# Editing a nanobody against a Methylobacter DUF4398 protein

The target was a DUF4398 domain-containing protein from Methylobacter, possibly one domain of it: MTHEYQPFKPFKALLLLSAVSMLGGCGGHPPIDKISAAEQALNQANLTEGDTYAPLEMRVAQDKLNQAKAAMNNEEYEKAAALADEASVNAELAAVKADSARTTNKLDGLKRSIDSLRHELGMKMQPSQQK

The starting binder was a 120-residue nanobody: QVQLQESGGGLVQPGGSLRLSCAASGSISSILAMGWYRQTPGNQRELVATIQSGGNTNYADSLKGRFTISRENAENTVYLQMNSLKPEDTAIYYCKYLLKDRDGYSESYWGQGTQVTVSS

This is the structural model for those sequences.
């Protein structure tokens, strides 16, 4: 008595499982678009004075971008993509912090201008009382 | 060793137009981005427009539609076309260049500024 009908199905299923495992190992894409996007975000943050108002976030963004490029050169594409995303987030944070700081500085400048005008008006209302 | 020179400012009547130029000279490395800014007395510099090396532009929302940034690739020059000028556009206009240094980091350079006055 021979069992000729069972063996093929388990072998094909096992081979499919092995192929799926092998495809998950090294099939990542070089993250050129993510690195380019991180570069553009960093440049834009600098153009909005991120170096002045958010120097820590700018430094972190640049360091992460450099690490992403190094990982790309080592063909560690998932690591490079994650590092590029971190660079982008830090660059965007720097831009937001810089915008907030500029808004605060503008408000402080207006307060000083109002105070100077009030002092000038006060001096005009008290002529020559300081003998 | 990079020097920026703005030109094209001056006195103009409301509704008029000006074109600002900013030329870079000296040891020009890779240009990453360029921008135009303006400043009135007692206030901090504000962003007007930016252009990245890939051509992407950004504009301050309040200036949308009246100002256009452009560049001449071969001449290391960035332009700001200003149309429909209003008295509130009166300011000193500055250009900024963002260059890549030898370590792969960015370095920014500012021009000396050019006065734009919009007055009848």
């Amino acid at each position: 008595m021979t069992h000729e009908y069972q063996p093929f199905k388990p072998f094909k299923a096992l081979l499919l499982l092995s192929a799926v495992s092998m495809l998950g190992g090294c099939g990542g894409h070089p993250p050129i678009d993510k690195i380019s996007a991180a570069e553009q975000a960093l440049n834009q943050a600098n153009l909005t004075e991120g170096d002045t108002y958010a120097p820590l976030e700018m430094r972190v963004a640049q360091d992460k971008l450099n690490q992403a490029k190094a990982a790309m050169n080592n063909e560690e594409y998932e690591k490079a993509a994650a590092l590029a995303d971190e660079a982008s987030v830090n660059a965007e944070l720097a831009a937001v912090k810089a915008d907030s700081a500029r808004t605060t500085n503008k408000l402080d400048g207006l307060k000083r201008s109002i105070d100077s005008l009030r002092h000038e008006l006060g001096m005009k209302m008290q002529p020559s009382q300081q003998k | 060793q990079v020097q920026l020179q703005e030109s094209g400012g001056g006195l103009v009547q409301p509704g008029g137009s000006l074109r600002l130029s900013c030329a870079a000279s000296g040891s020009i490395s890779s240009i990453l981005a360029m921008g135009w800014y303006r400043q009135t007395p007692g206030n901090q510099r504000e962003l007007v427009a930016t252009i990245q090396s890939g051509g992407n532009t950004n504009y301050a929302d309040s200036l949308k539609g009246r100002f256009t940034i452009s560049r001449e690739n071969a001449e290391n020059t960035v332009y700001l076309q200003m149309n429909s000028l209003k008295p509130e556009d009166t300011a000193i206009y500055y250009c900024k260049y963002l260059l890549k240094d030898r370590d792969g980091y960015s370095e920014s350079y500012w021009g000396q500024g050019t006065q734009v006055t919009v007055s009848s």

The site was mostly helical, spanning target residues Q40 to K69, with R102 contributing from farther along the chain. Numbering is sequential along each chain, not an antibody scheme. Edited residues belong to the binder, and the residues they contact belong to the target.

All structures and binding changes here were computed by a predictive model, not measured. Each round was compared with the reference, the best design up to that point.

## Round 1: L32I/S106F

L32 in CDR1 grazed target N43, and S106 in CDR3 hydrogen-bonded to target N46. Computed binding went down sharply, and the model could not place the variant reliably. Phenylalanine cannot replace serine's hydrogen bond, but without a pose neither edit could be blamed.

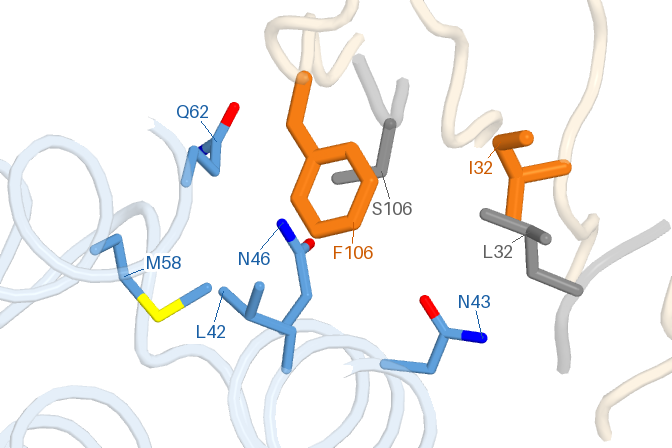
S106F and L32I near target N43 and N46, with old side chains gray, new ones orange and target residues blue. These views use one predicted model apiece and draw its polar contacts as dashes; only those that persist from model to model count as bonds in the text.

## Round 2: L32I/Y105H

L32I was now paired with an edit to Y105 in CDR3, which lay against target Q62 and hydrogen-bonded to D63. The variant ranked far worse, again without a trustworthy pose. The shared L32I was a suspect, although histidine may also have been too short to replace tyrosine.

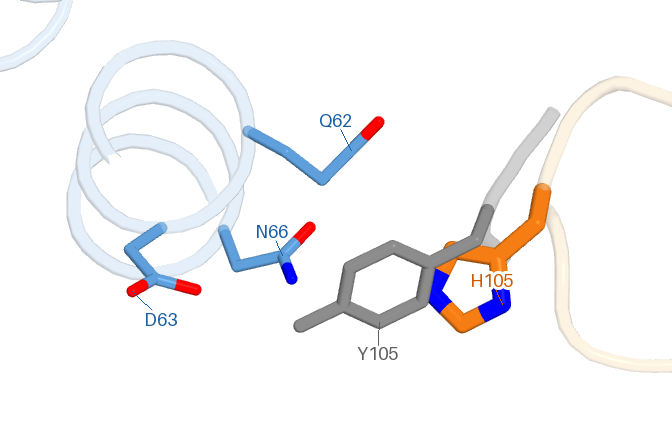
Y105H beside target Q62, D63 and N66.

## Round 3: N58S/S106Q

N58 in CDR2 hydrogen-bonded to target Q44, as S106 did to N46. The pair gave a predicted gain and became the reference. S58 kept its bond, while Q106 rested against target L42 and bonded to both N43 and N46. Glutamine's longer reach plausibly helped, though the two edits were not separated.

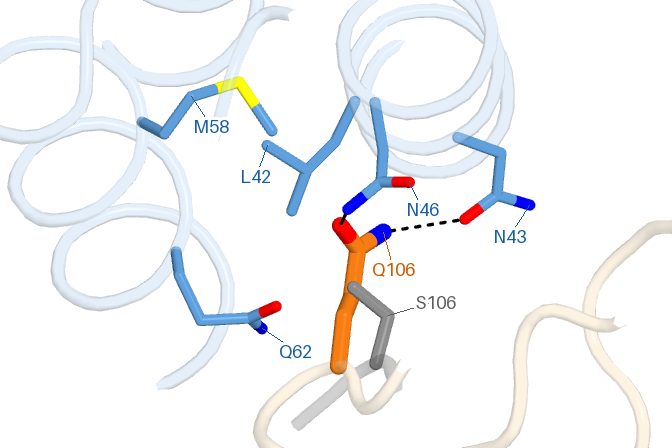
S106Q among target L42, N43 and N46.

## Round 4: S58A/Y105S

S58 bonded to target Q44, while Y105 leaned on R59 and Q62 and bonded to D63. The result was expected to be a much weaker binder. Neither new residue held a lasting contact, and binder G104 and S108 lost their bonds to target Q62 and N46. Removing the ring may have loosened the surrounding loop.

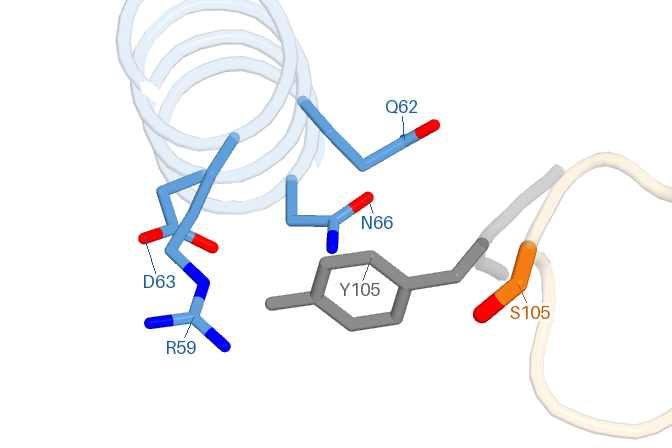
Y105S facing target R59, Q62 and D63.

## Round 5: S58N/Y105G

The same two positions, facing target Q44 and the R59/Q62/D63 patch, received asparagine and glycine. Computed binding fell. N58 and G105 only brushed Q44 and Q62, respectively, and binder S108 again lost its bond to N46. The contacts did not explain why this loss was smaller than the previous one.

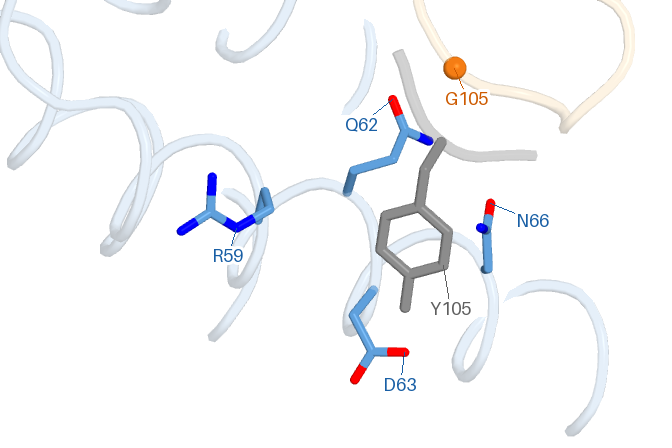
Y105G near target R59, Q62 and D63.

## Round 6: G35Y/S58M

G35 in CDR1 lay at the edge of target L47, and S58 bonded to target Q44. A large predicted loss followed, and the pose shifted. Y35 bonded to the N46 backbone and M58 settled against L47 and T48, but binder A33 and Y37 lost their hold on L47, and Q52 its bond to the Q40 backbone. The added bulk probably displaced the binder, so new contacts came at the cost of existing ones.

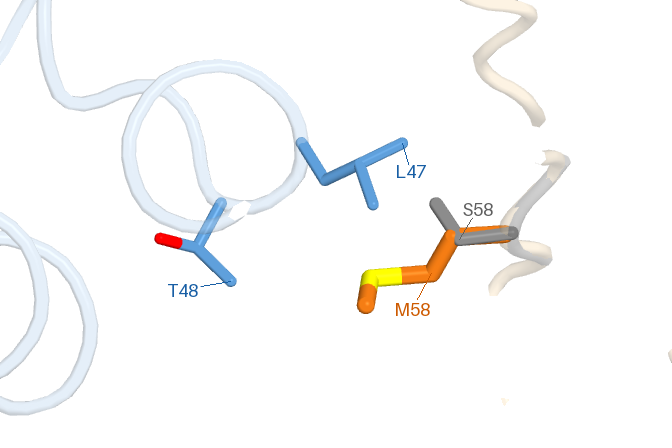
S58M by target L47 and T48, with the old binder laid onto the new pose.

## Round 7: T50S/G104I

T50 in CDR2 bonded to target Q44 and rested on L47, while the backbone of G104 in CDR3 bonded to Q62. This variant ranked worse. S50 barely reached either partner, whereas I104 kept the backbone bond and added contact with N66. Losing threonine's methyl group may have mattered, as may stiffening the loop.

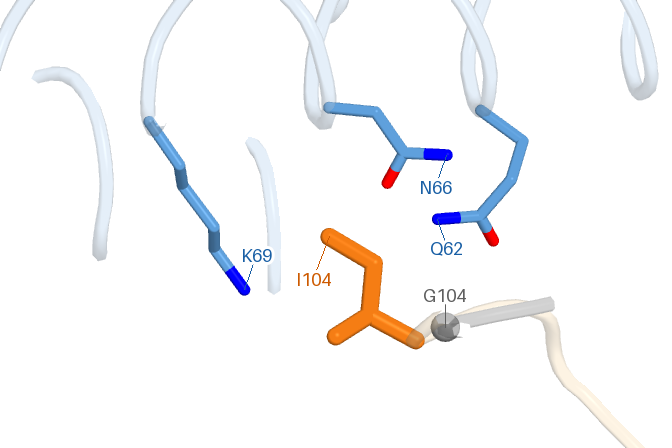
G104I near target Q62, N66 and K69.

## Round 8: G54N/K100M

G54 in CDR2 had no persistent partner. K100 in CDR3 formed a salt bridge with target E39 but also sat near the positively charged K69. Computed binding went up, making this the new reference. N54 bonded to target Q40, and M100 only skimmed K69. The added bond, relief from charge repulsion, or both apparently outweighed the lost salt bridge.

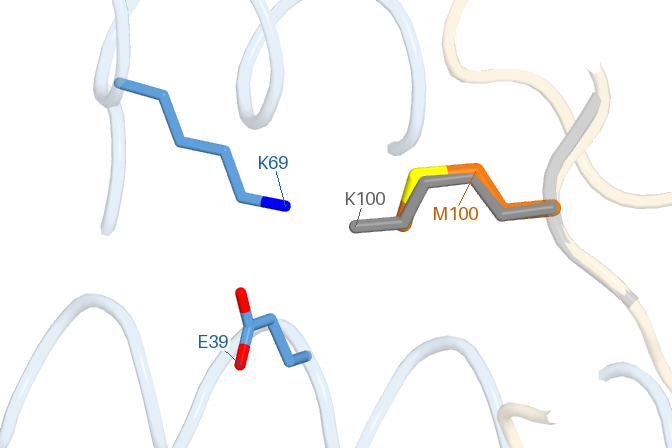
K100M with target E39 and K69.

## Round 9: S58G/Y105W

By now S58 only grazed target Q44, while Y105 still lay against Q62 and bonded to D63. The edited design was expected to be a weaker binder. G58 made no lasting contact, and W105 kept the Q62 contact but not the D63 bond. A large ring may not be enough here without tyrosine's hydroxyl.

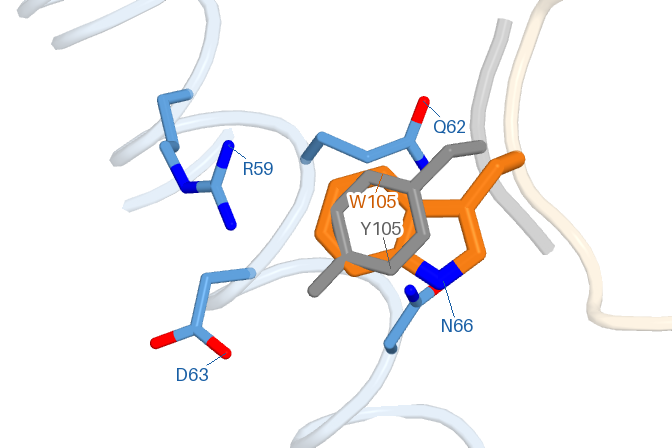
Y105W alongside target Q62 and D63.

## Round 10: K96S/L98M

In CDR3, K96 bonded to both the side chain and backbone of target N46, and L98 rested against N43 and N46. The variant ranked far worse and adopted a different pose. M98 now met target I32, I35 and M72, with S96 just reaching target I32. Serine was probably too short to maintain lysine's anchor, though methionine may also have favored the other, hydrophobic patch.

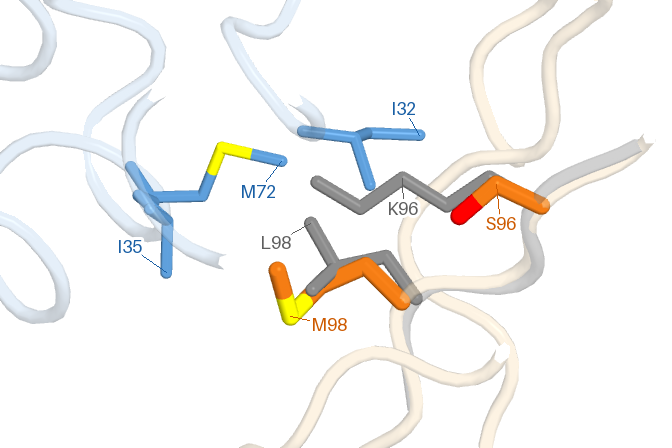
L98M and K96S by target I32, I35 and M72, with the old binder laid onto the new pose.

## Round 11: L32Y/D103S

Both old residues were peripheral, L32 brushing target N43 and D103, in CDR3, brushing N66. The outcome was a predicted loss. The replacements stayed peripheral too. Binder A33 and L98 gained contact with N43 and L47, but the binder's framework Q44 let go of target R102, suggesting an unfavorable trade across the interface.

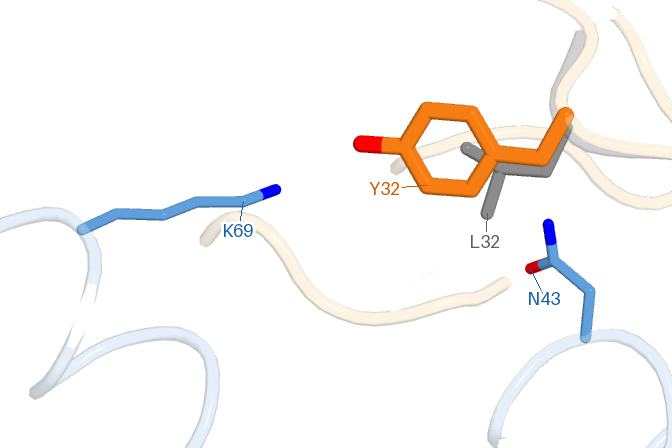
L32Y near target N43 and K69.

## Round 12: S58N/Q106S

These edits restored two starting residues. S58 had been grazing target Q44, while Q106 touched L42 and bonded to N43 and N46. Computed binding dropped. N58 was as marginal as S58, but S106 only brushed N46 and Q62, pointing to the loss of glutamine's contacts as the likelier cause.

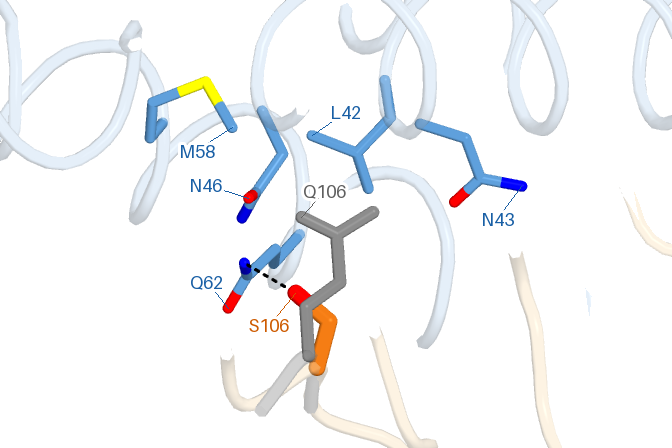
Q106S near target L42, N43 and N46.

## Round 13: Q52R/N56D

In CDR2, Q52 lay against target Q40 and bonded to its backbone and to N43, while N56 also bonded to Q40. The design ranked below the reference. R52 turned to target Q44, D56 had no steady partner, and binder N54 lost Q40 as well. Salt bridges appeared from binder R45 and K96 to target E49 and D51, but seemingly did not make up for the dismantled Q40 network.

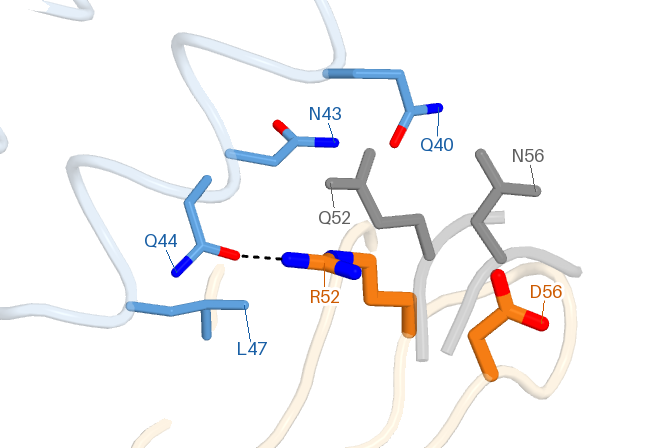
Q52R and N56D around target Q40, N43 and Q44.

## Round 14: N54D/G104Y

N54 bonded to target Q40, and the G104 backbone to Q62 and N66. Predicted binding weakened. D54 kept its bond, while Y104 retained only the one to Q62. As in round 7, the loop may have needed glycine's flexibility, though the new charge could also have contributed.

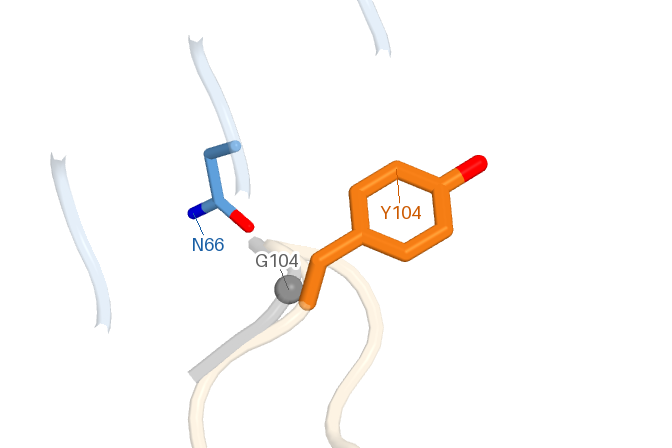
G104Y next to target N66.

## Round 15: Q52E/S108F

Q52 held target Q40 and N43, and S108 in CDR3 bonded to N46. The predicted loss was large, and no dependable pose emerged. Both edits removed a side-chain hydrogen-bond donor, a plausible cause that could not be checked structurally.

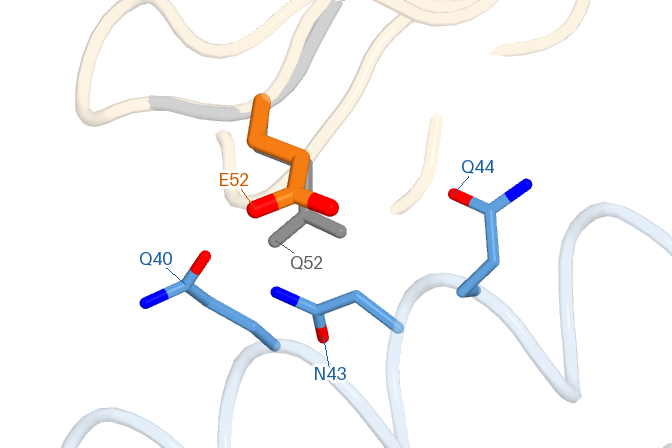
Q52E near target Q40, N43 and Q44, with the variant laid onto the earlier design's pose.

## Round 16: S30I/L98V

S30 in CDR1 had no regular target contact, and L98 rested against N43 and N46. This variant was expected to be a stronger binder and became the reference. I30 stayed off the interface, while V98 sat against N46 and L47. Binder A33 and the L32 backbone engaged target N43, and K96 formed a salt bridge with D51. The smaller valine may have allowed closer seating, although an indirect effect of I30 remained possible.

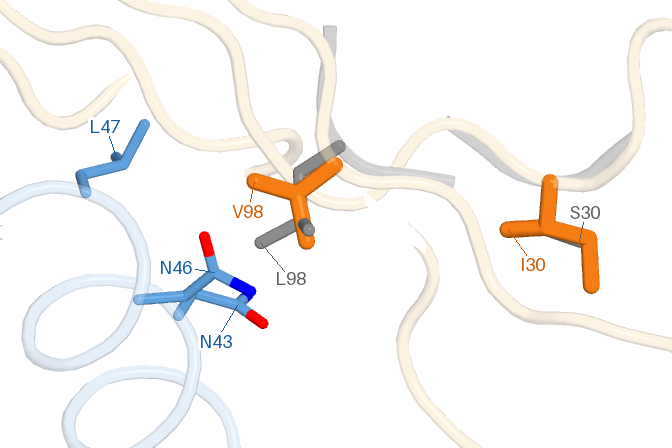
L98V and S30I, shown with target N43, N46 and L47.

## Round 17: A33V/S108A

A33 in CDR1 fitted against target N43 and L47, and S108 bonded to N46 and D51. Computed binding fell steeply. V33 merely grazed L47, A108 lost both bonds, and binder L32, Y37 and Q52 lost their bonds to N43 and the backbones of L47 and Q40, respectively. Valine may have wedged the surfaces apart while alanine removed a polar anchor.

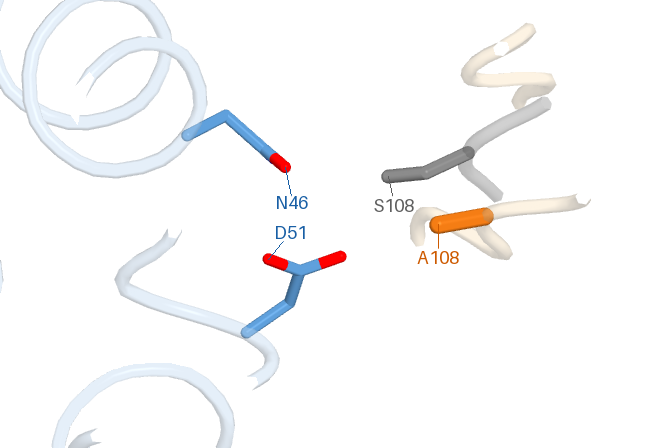
S108A facing target N46 and D51.

## Round 18: M100Q/Q106S

M100 skimmed target K69, and Q106 engaged L42, N43 and N46. The pair ranked worse. Q100 remained marginal, S106 gave up glutamine's contacts, and binder G104 lost its bond to N66. The parallel with round 12 again suggested that position 106 benefited from reach.

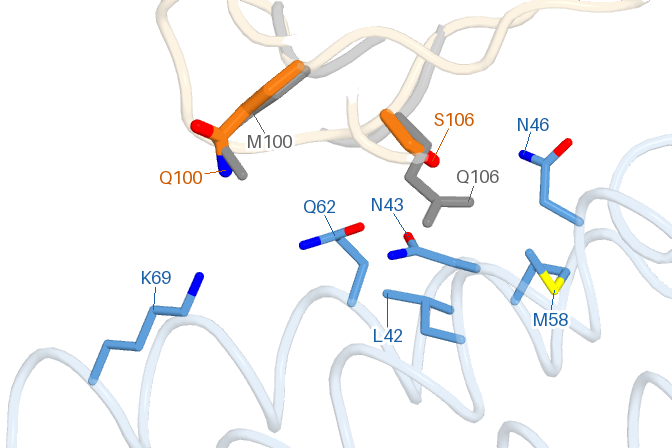
Q106S and M100Q with target L42, N43, N46 and K69.

## The final design

The best design came from round 16 and carried S30I/G54N/N58S/L98V/K100M/S106Q. It ranked far better than the start, with a confidently predicted interface.

Its sequence was: QVQLQESGGGLVQPGGSLRLSCAASGSISIILAMGWYRQTPGNQRELVATIQSNGNTSYADSLKGRFTISRENAENTVYLQMNSLKPEDTAIYYCKYVLMDRDGYQESYWGQGTQVTVSS

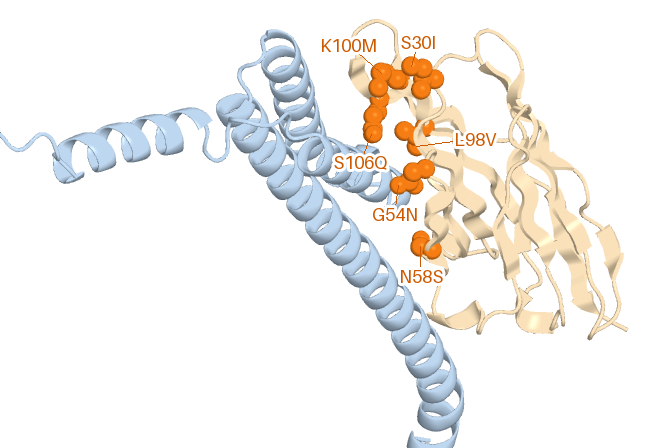
The final complex, with the target pale blue, the binder pale orange and side chains that differ from the start as orange spheres.

## What this target wants

The predictions favored neutral amides at binder positions 52, 54 and 56 around target Q40. Target N46 was a second hub, held by binder K96, Q106 and S108. These supplied a long positive side chain and a small hydroxyl, both also reaching target D51, and an amide long enough to bridge to N43.

Around target L47, the model favored compact binder residues (A33, G35, T50 and V98), with framework Y37 bonding to the target backbone. Along the Q62 to N66 stretch, it preferred a flexible G104 and the ring and hydroxyl of Y105. Binder Q44 held target R102 at the edge.

Because edits came in pairs, these preferences are inferences. The predictions argued against adding bulk near target L47, placing charges in the Q40 network, removing the polar groups around N46, and replacing binder G104 or Y105. A positive charge near target K69 may also be best avoided.